The chemical problem at this site is to cover greasy and polar surface together. Our target is a HigA family addiction module antitoxin from Micrococcales, and its leucine, valine and aromatic side chains lie among amides and backbone groups that need hydrogen-bond partners once water is displaced.

Here is the target sequence: MNGFGITQNKLAVSIGVPPRRINEIVHGKRAITADTALRLGRYFGIDPQSWLNLQAHYELVLAEDRIAEKLAAITPLKVD

And here is the starting minibinder: SMEEAAEIIPKIKELIRRYRGKELINALKELAREYGLEVQLIEDDDGTAMVYLASENLRALIIINDEGRAINLAATIRPPQ

In silico complex, binder last:
Amino acid sequence: MNGFGITQNKLAVSIGVPPRRINEIVHGKRAITADTALRLGRYFGIDPQSWLNLQAHYELVLAEDRIAEKLAAITPLKVD
Amino acid sequence: SMEEAAEIIPKIKELIRRYRGKELINALKELAREYGLEVQLIEDDDGTAMVYLASENLRALIIINDEGRAINLAATIRPPQ
């Protein structure tokens, strides 16, 4: 029995969320909500805001690749 | 130190950009050894992982999906208590 690590199931129990939620988050199938960010932040000692900012950045990178041609077709608004 | 903790976060971001899967996990473990960070690995049979790095002044978690790509990094620099 290894006493140094934890499982995703043990993590879920420790922060009071269904194990399926943790699994979906780690697979990238579920966004981290404010509720979950607060719970994870308490458990790991990490500022909850940190989760939300990085998640948004990751989503922007993926979307940019997907819609690059559509973005290039948009002419920026001119501001004098 | 807090200065040392601030140096580690950009290095984690570089590793995330450069490596995937087991190579990323190994690179994070090596960075942790270099800086004396505690490491906890939260793995599952489906190929996903969470890597937790900790010291007095740093808490960081990297979430790695089943394709080996880091899809999240969360970190906090902590003052001494």

Structures and outcomes alike are computed, not measured, with each substitution's effect inferred from a predicted interface. The binder, our lead to begin with, meets the target through four strands and nearby loops. Substitutions are always in the binder, and residues with three-letter names are the target's unless I assign them to the binder.

We start with methionine 50 to asparagine, which leaves the binder's predicted hold on the target far looser. The methionine, on strand 2, lies against Leu11 and Val26, and with asparagine no reliable complex emerges. A short, polar amide is presumably a poor cover for that hydrocarbon patch. Methionine stays.

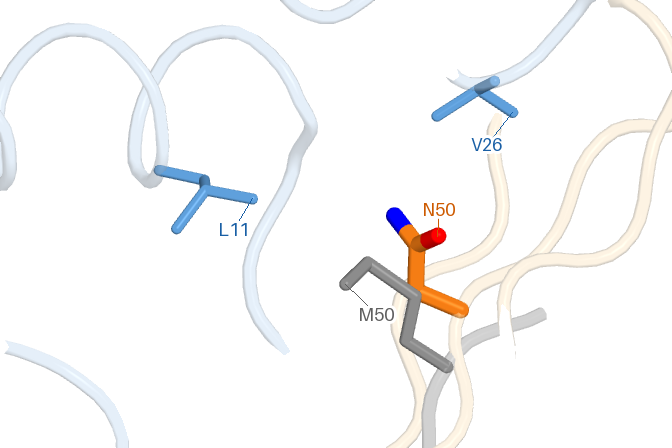
Methionine 50 to asparagine near Leu11 and Val26, with the old side chain gray, the new one orange and target residues blue. Dashes in these pictures mark polar contacts in a single prediction; some don't hold up in repeat predictions, and the text doesn't count them.

Carrying aspartate 44 to glutamate, aspartate 66 to proline and leucine 73 to phenylalanine, the binder is predicted to bind much like the current lead. The longer glutamate, on strand 1, adds a hydrogen bond to the backbone of Gln8. Proline keeps the loop's contact with His27, and phenylalanine only grazes Leu54. Other contacts with Phe44 and His27 fade, perhaps offsetting the gain, and none of these substitutions is kept.

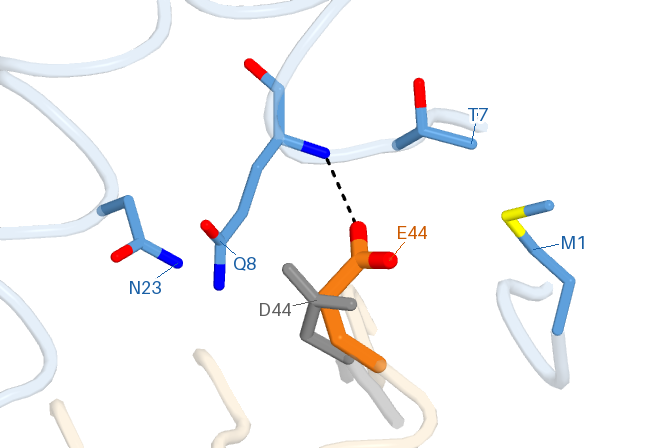
Aspartate 44 to glutamate, shown with Thr7, Gln8 and Asn23.

With aspartate 44 to glutamate, isoleucine 63 to methionine and leucine 73 to methionine, the modelled grip is tighter than before. Glutamate again bonds to the Gln8 backbone. On strand 3, methionine 63 reaches beyond Val26 to Ile25 and Trp51, while on strand 4, methionine 73 settles against Leu54. Long, flexible side chains plausibly fill this nonpolar surface better, though we cannot divide the credit. This becomes the current lead.

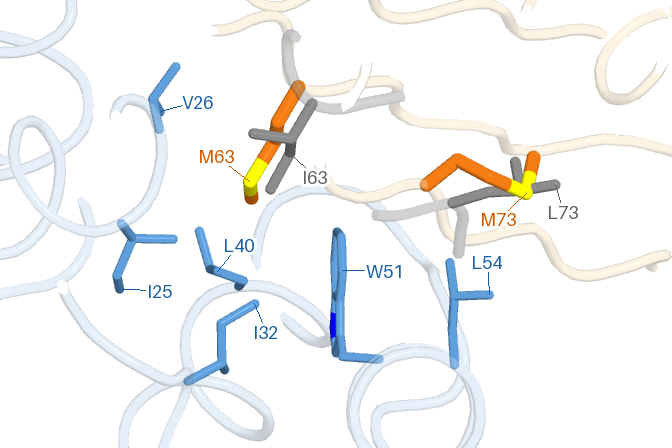
Isoleucine 63 to methionine and leucine 73 to methionine, near Ile25, Val26, Trp51 and Leu54.

Alanine 74 to glycine leaves the predicted hold tighter. The alanine, on strand 4, presses against Ser50 and Trp51, whereas glycine just brushes those residues and Ile46. Lost contact does not explain a gain, but removing the methyl group may relieve crowding or let the backbone adjust. Glycine joins the current lead.

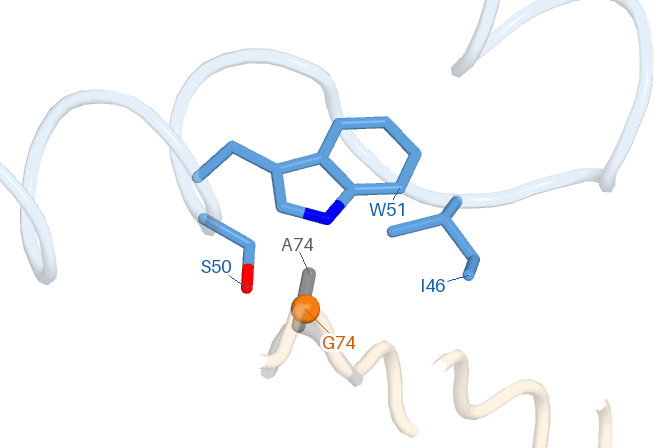
Alanine 74 to glycine, beside Ile46, Ser50 and Trp51.

Carrying isoleucine 42 to tyrosine, the binder is expected to bind worse than the current lead. Isoleucine on strand 1 nestles against Ile6, Thr7 and Gln8, but tyrosine retains only Thr7, suggesting that the large ring fits poorly. The binder's Thr76 also loses its hydrogen bond to the Asp47 backbone. We keep isoleucine.

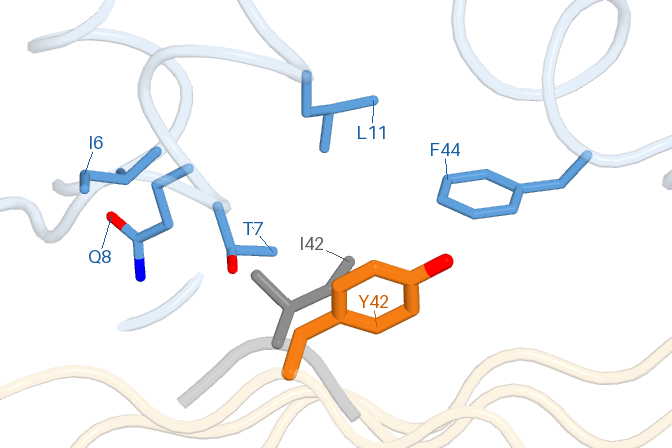
Isoleucine 42 to tyrosine, near Ile6, Thr7 and Gln8.

With glutamate 38 to alanine, leucine 41 to alanine and glutamate 44 to glycine, all on strand 1, the computed grip is looser than before. Position 38 makes no lasting contact either way, and position 41 only skims the target. Glycine 44 gives up the hydrogen bond and packing at Gln8, the likeliest cost. The current lead stands.

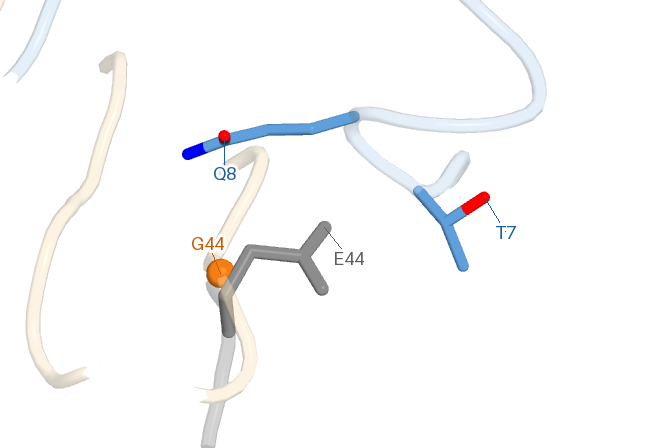
Glutamate 44 to glycine, beside Thr7 and Gln8.

Valine 39 to alanine, glutamine 40 to glutamate and methionine 63 to alanine leave the predicted hold far looser. Position 39 remains marginal, and glutamate 40 picks up Phe4 and Ile6. Methionine 63 spans Ile25, Val26, Ile32 and Trp51 in the current lead, while alanine reaches only Val26. Emptying that hydrophobic space probably does the most harm, and we discard the variant.

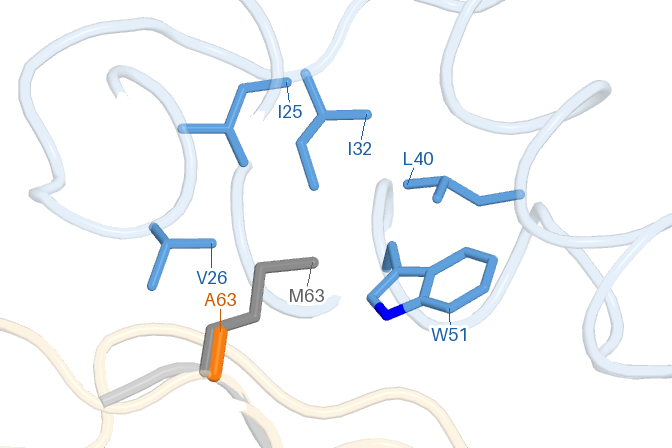
Methionine 63 to alanine, among Ile25, Val26, Ile32 and Trp51.

Carrying glutamine 40 to leucine, glycine 74 to alanine and threonine 76 to glutamate, the binder is predicted to bind far worse than the current lead. Yet contacts grow: leucine meets Phe4, Gly5 and Ile6, and alanine presses on Ile46, Ser50 and Trp51. Glutamate keeps strand 4's bond to the Asp47 backbone but lies against that acidic residue. Charge repulsion may compound the return of the methyl group at 74. Nothing is retained.

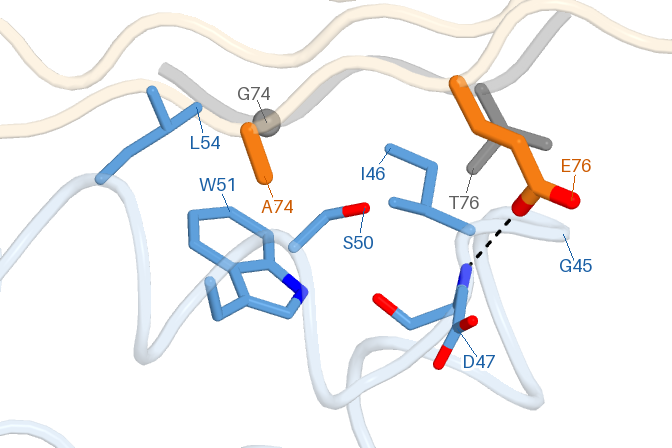
Glycine 74 to alanine and threonine 76 to glutamate, near Ile46, Asp47, Ser50 and Trp51.

With alanine 60 to arginine, the modelled grip is far looser than before. Both side chains, on strand 3, hardly reach Ile46. The binder's Arg59, however, loses Ile46, and its Thr76 loses the Asp47 backbone bond. The bulky, charged newcomer may disturb the surrounding structure, so alanine stays.

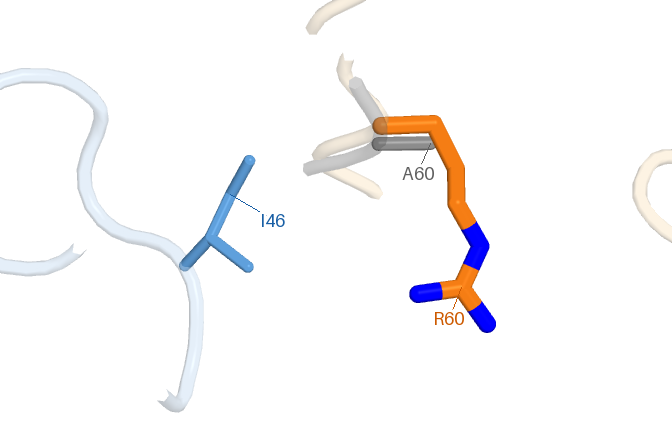
Alanine 60 to arginine, shown with Ile46.

Threonine 48 to asparagine, tyrosine 52 to isoleucine and threonine 76 to glutamate leave the expected hold far looser. On strand 2, asparagine keeps the bond to Gln8 and adds one to His27, but isoleucine cannot replace tyrosine's hydrogen bond to the Phe44 backbone. The binder's Asp46 loses its bond to Asn23, and glutamate again crowds the like-charged Asp47. Any of these could contribute, and the current lead is unchanged.

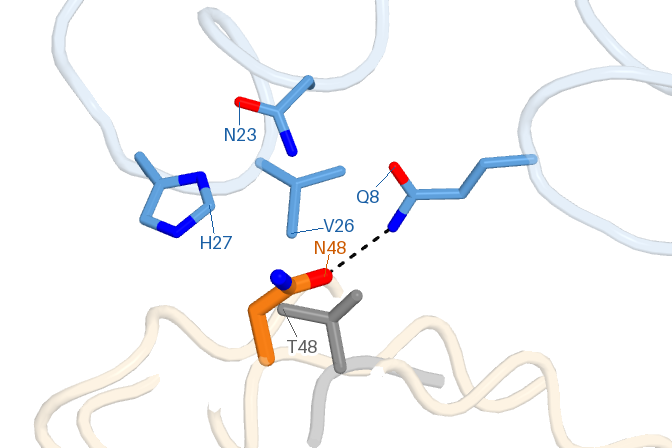
Threonine 48 to asparagine, near Gln8, Asn23, Val26 and His27.

Carrying glutamate 38 to tyrosine, asparagine 65 to glutamine and glycine 74 to aspartate, the binder is predicted to bind far worse than the current lead. No dependable arrangement emerges, so we have no new contacts to read. Asparagine 65 normally rests on His27, but my main suspect is a carboxylate forced into glycine's narrow space by Trp51. We set this variant aside.

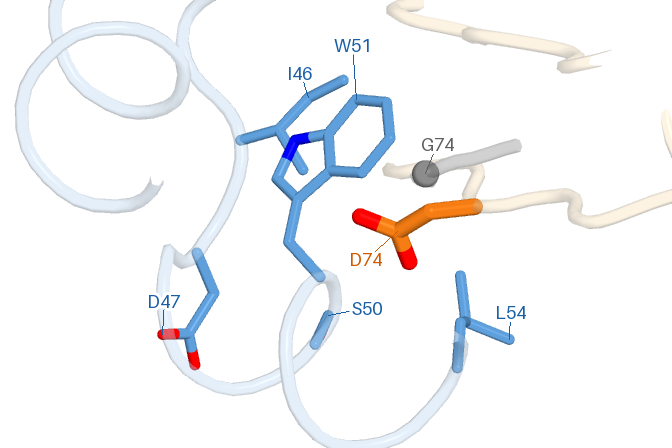
Glycine 74 to aspartate, near Ile46, Asp47, Ser50 and Trp51.

With methionine 73 to leucine, the computed grip is about as tight as before. Leucine trades the Leu54 contact for packing and a backbone-to-backbone hydrogen bond with Leu52. Either nonpolar residue seems acceptable, which hints that methionine 73 was not the main source of the earlier gain. It remains in the current lead.

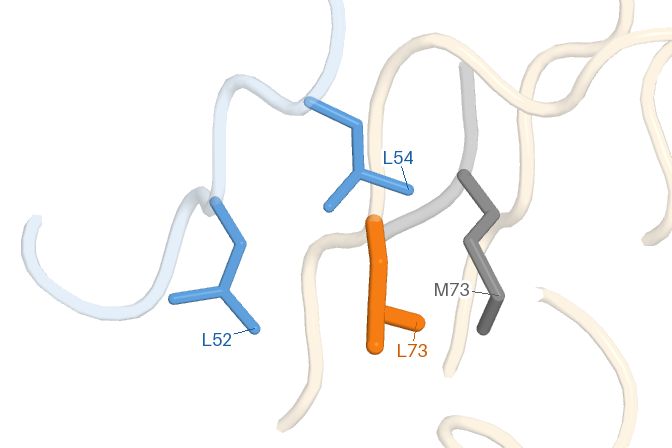
Methionine 73 to leucine, beside Leu52 and Leu54.

Glutamate 38 to lysine, aspartate 66 to proline and glycine 74 to alanine leave the predicted hold looser. Lysine stays clear of the target, and proline preserves the His27 contact. Alanine again presses on Ser50 and Trp51, reversing a substitution that helped on its own, so it is the probable cause. We keep the current lead.

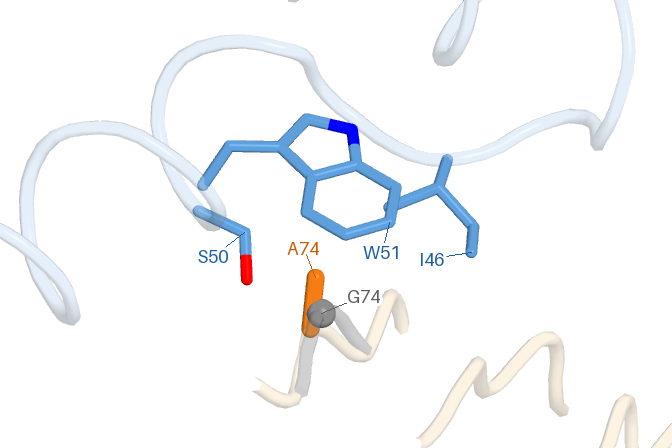
Glycine 74 to alanine, beside Ile46, Ser50 and Trp51.

Carrying glutamine 40 to threonine, tyrosine 52 to alanine and methionine 73 to isoleucine, the binder is expected to bind worse than the current lead. Threonine gains Ile6, and isoleucine keeps Leu54 while adding packing and a backbone bond with Leu52. Alanine still touches Phe44 but has no hydroxyl for its backbone, a loss that may outweigh those gains. None is adopted.

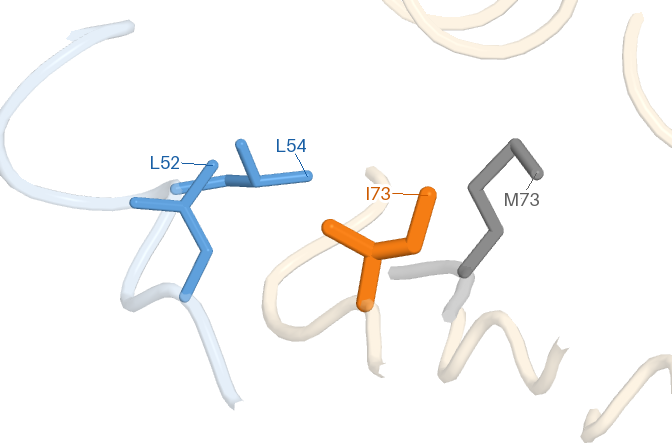
Methionine 73 to isoleucine, beside Leu52 and Leu54.

With leucine 41 to tyrosine, leucine 61 to tyrosine and alanine 75 to histidine, the modelled grip is far looser than before. Tyrosine 41 falls out of contact, and histidine keeps the backbone bond to Ser50. On strand 3, tyrosine 61 holds Phe44 but swaps Trp51 for Ile46, while the binder's Met50 loses Leu11 and Val26. The added bulk may pry the hydrophobic surfaces apart. The current lead stays.

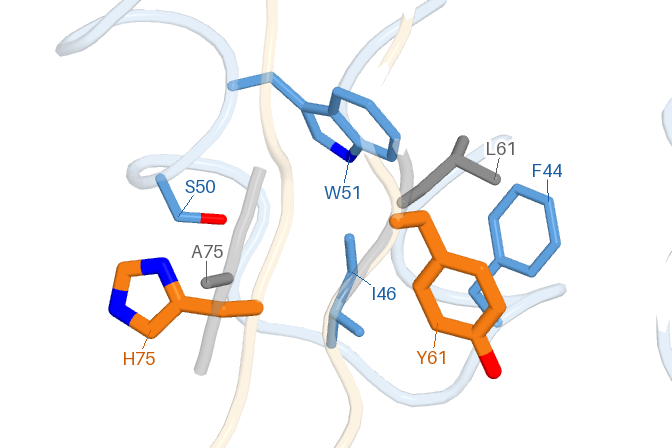
Leucine 61 to tyrosine and alanine 75 to histidine, near Phe44, Ile46, Ser50 and Trp51.

Glutamate 7 to alanine, alanine 70 to isoleucine and alanine 75 to serine leave the predicted hold tighter. Position 7, in a helix, and position 70, in a loop, make no persistent contact, and serine keeps the same backbone bond to Ser50, so the effect looks indirect. The binder's Asn72 now meets Trp51 and bonds to its backbone, its Ile71 moves from Val26 to His27, and its Met63 releases Ile25 and Val26. No single substitution can claim the gain, and all enter the current lead.

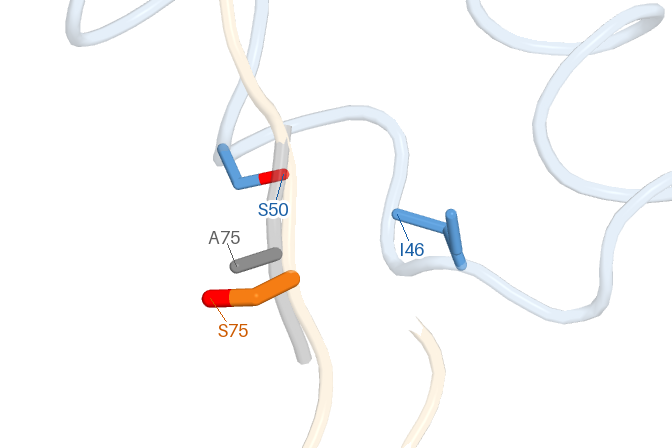
Alanine 75 to serine, near Ile46 and Ser50.

Carrying aspartate 66 to asparagine, asparagine 72 to methionine and glycine 74 to methionine, the binder is predicted to bind far worse than the current lead. Position 66 still touches His27. Methionine 72 packs against Ile32 and Trp51 but forfeits the Trp51 backbone bond, while methionine 74 pushes against Trp51 and Leu54. Extra grease apparently cannot pay for a lost bond and crowding, and we drop the variant.

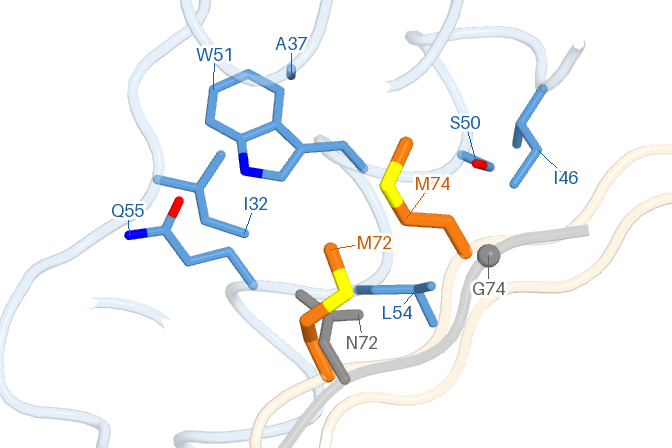
Asparagine 72 to methionine and glycine 74 to methionine, near Ile32, Ser50, Trp51 and Leu54.

The best design overall is therefore the current lead, with a confidently modelled interface and far better predicted binding than the start. It differs at the binder's Ala7, Glu44, Met63, Ile70, Met73, Gly74 and Ser75.

Its sequence is: SMEEAAAIIPKIKELIRRYRGKELINALKELAREYGLEVQLIEEDDGTAMVYLASENLRALIMINDEGRIINMGSTIRPPQ

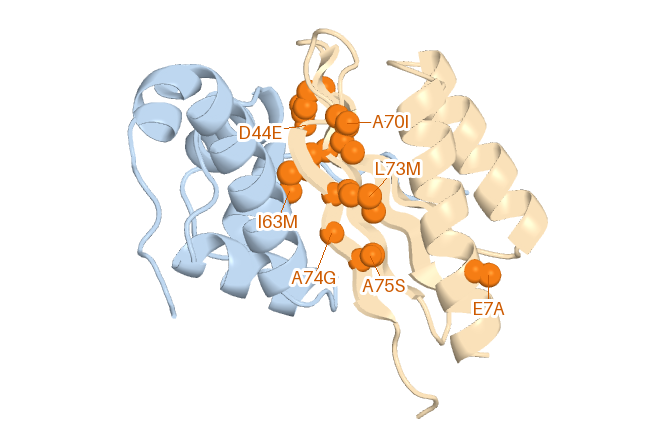
The final complex, with the target pale blue, the binder pale orange and side chains that differ from the start as orange spheres.

So what does this target want? The predictions favor nonpolar side chains of moderate bulk: isoleucine 42 against Ile6 through Gln8, methionine 50 over Leu11 and Val26, leucine 61 against Phe44 and Trp51, and methionine 63 reaching Ile32 and Trp51. Position 73 tolerates methionine or leucine, while 74 does best as glycine.

Around these, the favored design places polar partners, although none is tested in isolation. Glutamate 44 and threonine 48 bond to Gln8, and aspartate 46 to Asn23. Tyrosine 52, asparagine 72 and threonine 76 bond to the backbones of Phe44, Trp51 and Asp47.

The predictions argue against asparagine at 50, tyrosine at 42, arginine at 60 and a side chain at 74. More tentatively, they discourage shrinking 63, enlarging 61, removing the hydroxyl at 52 or putting an acid at 76 beside Asp47. They favor a close, uncrowded fit over simply touching more of the target.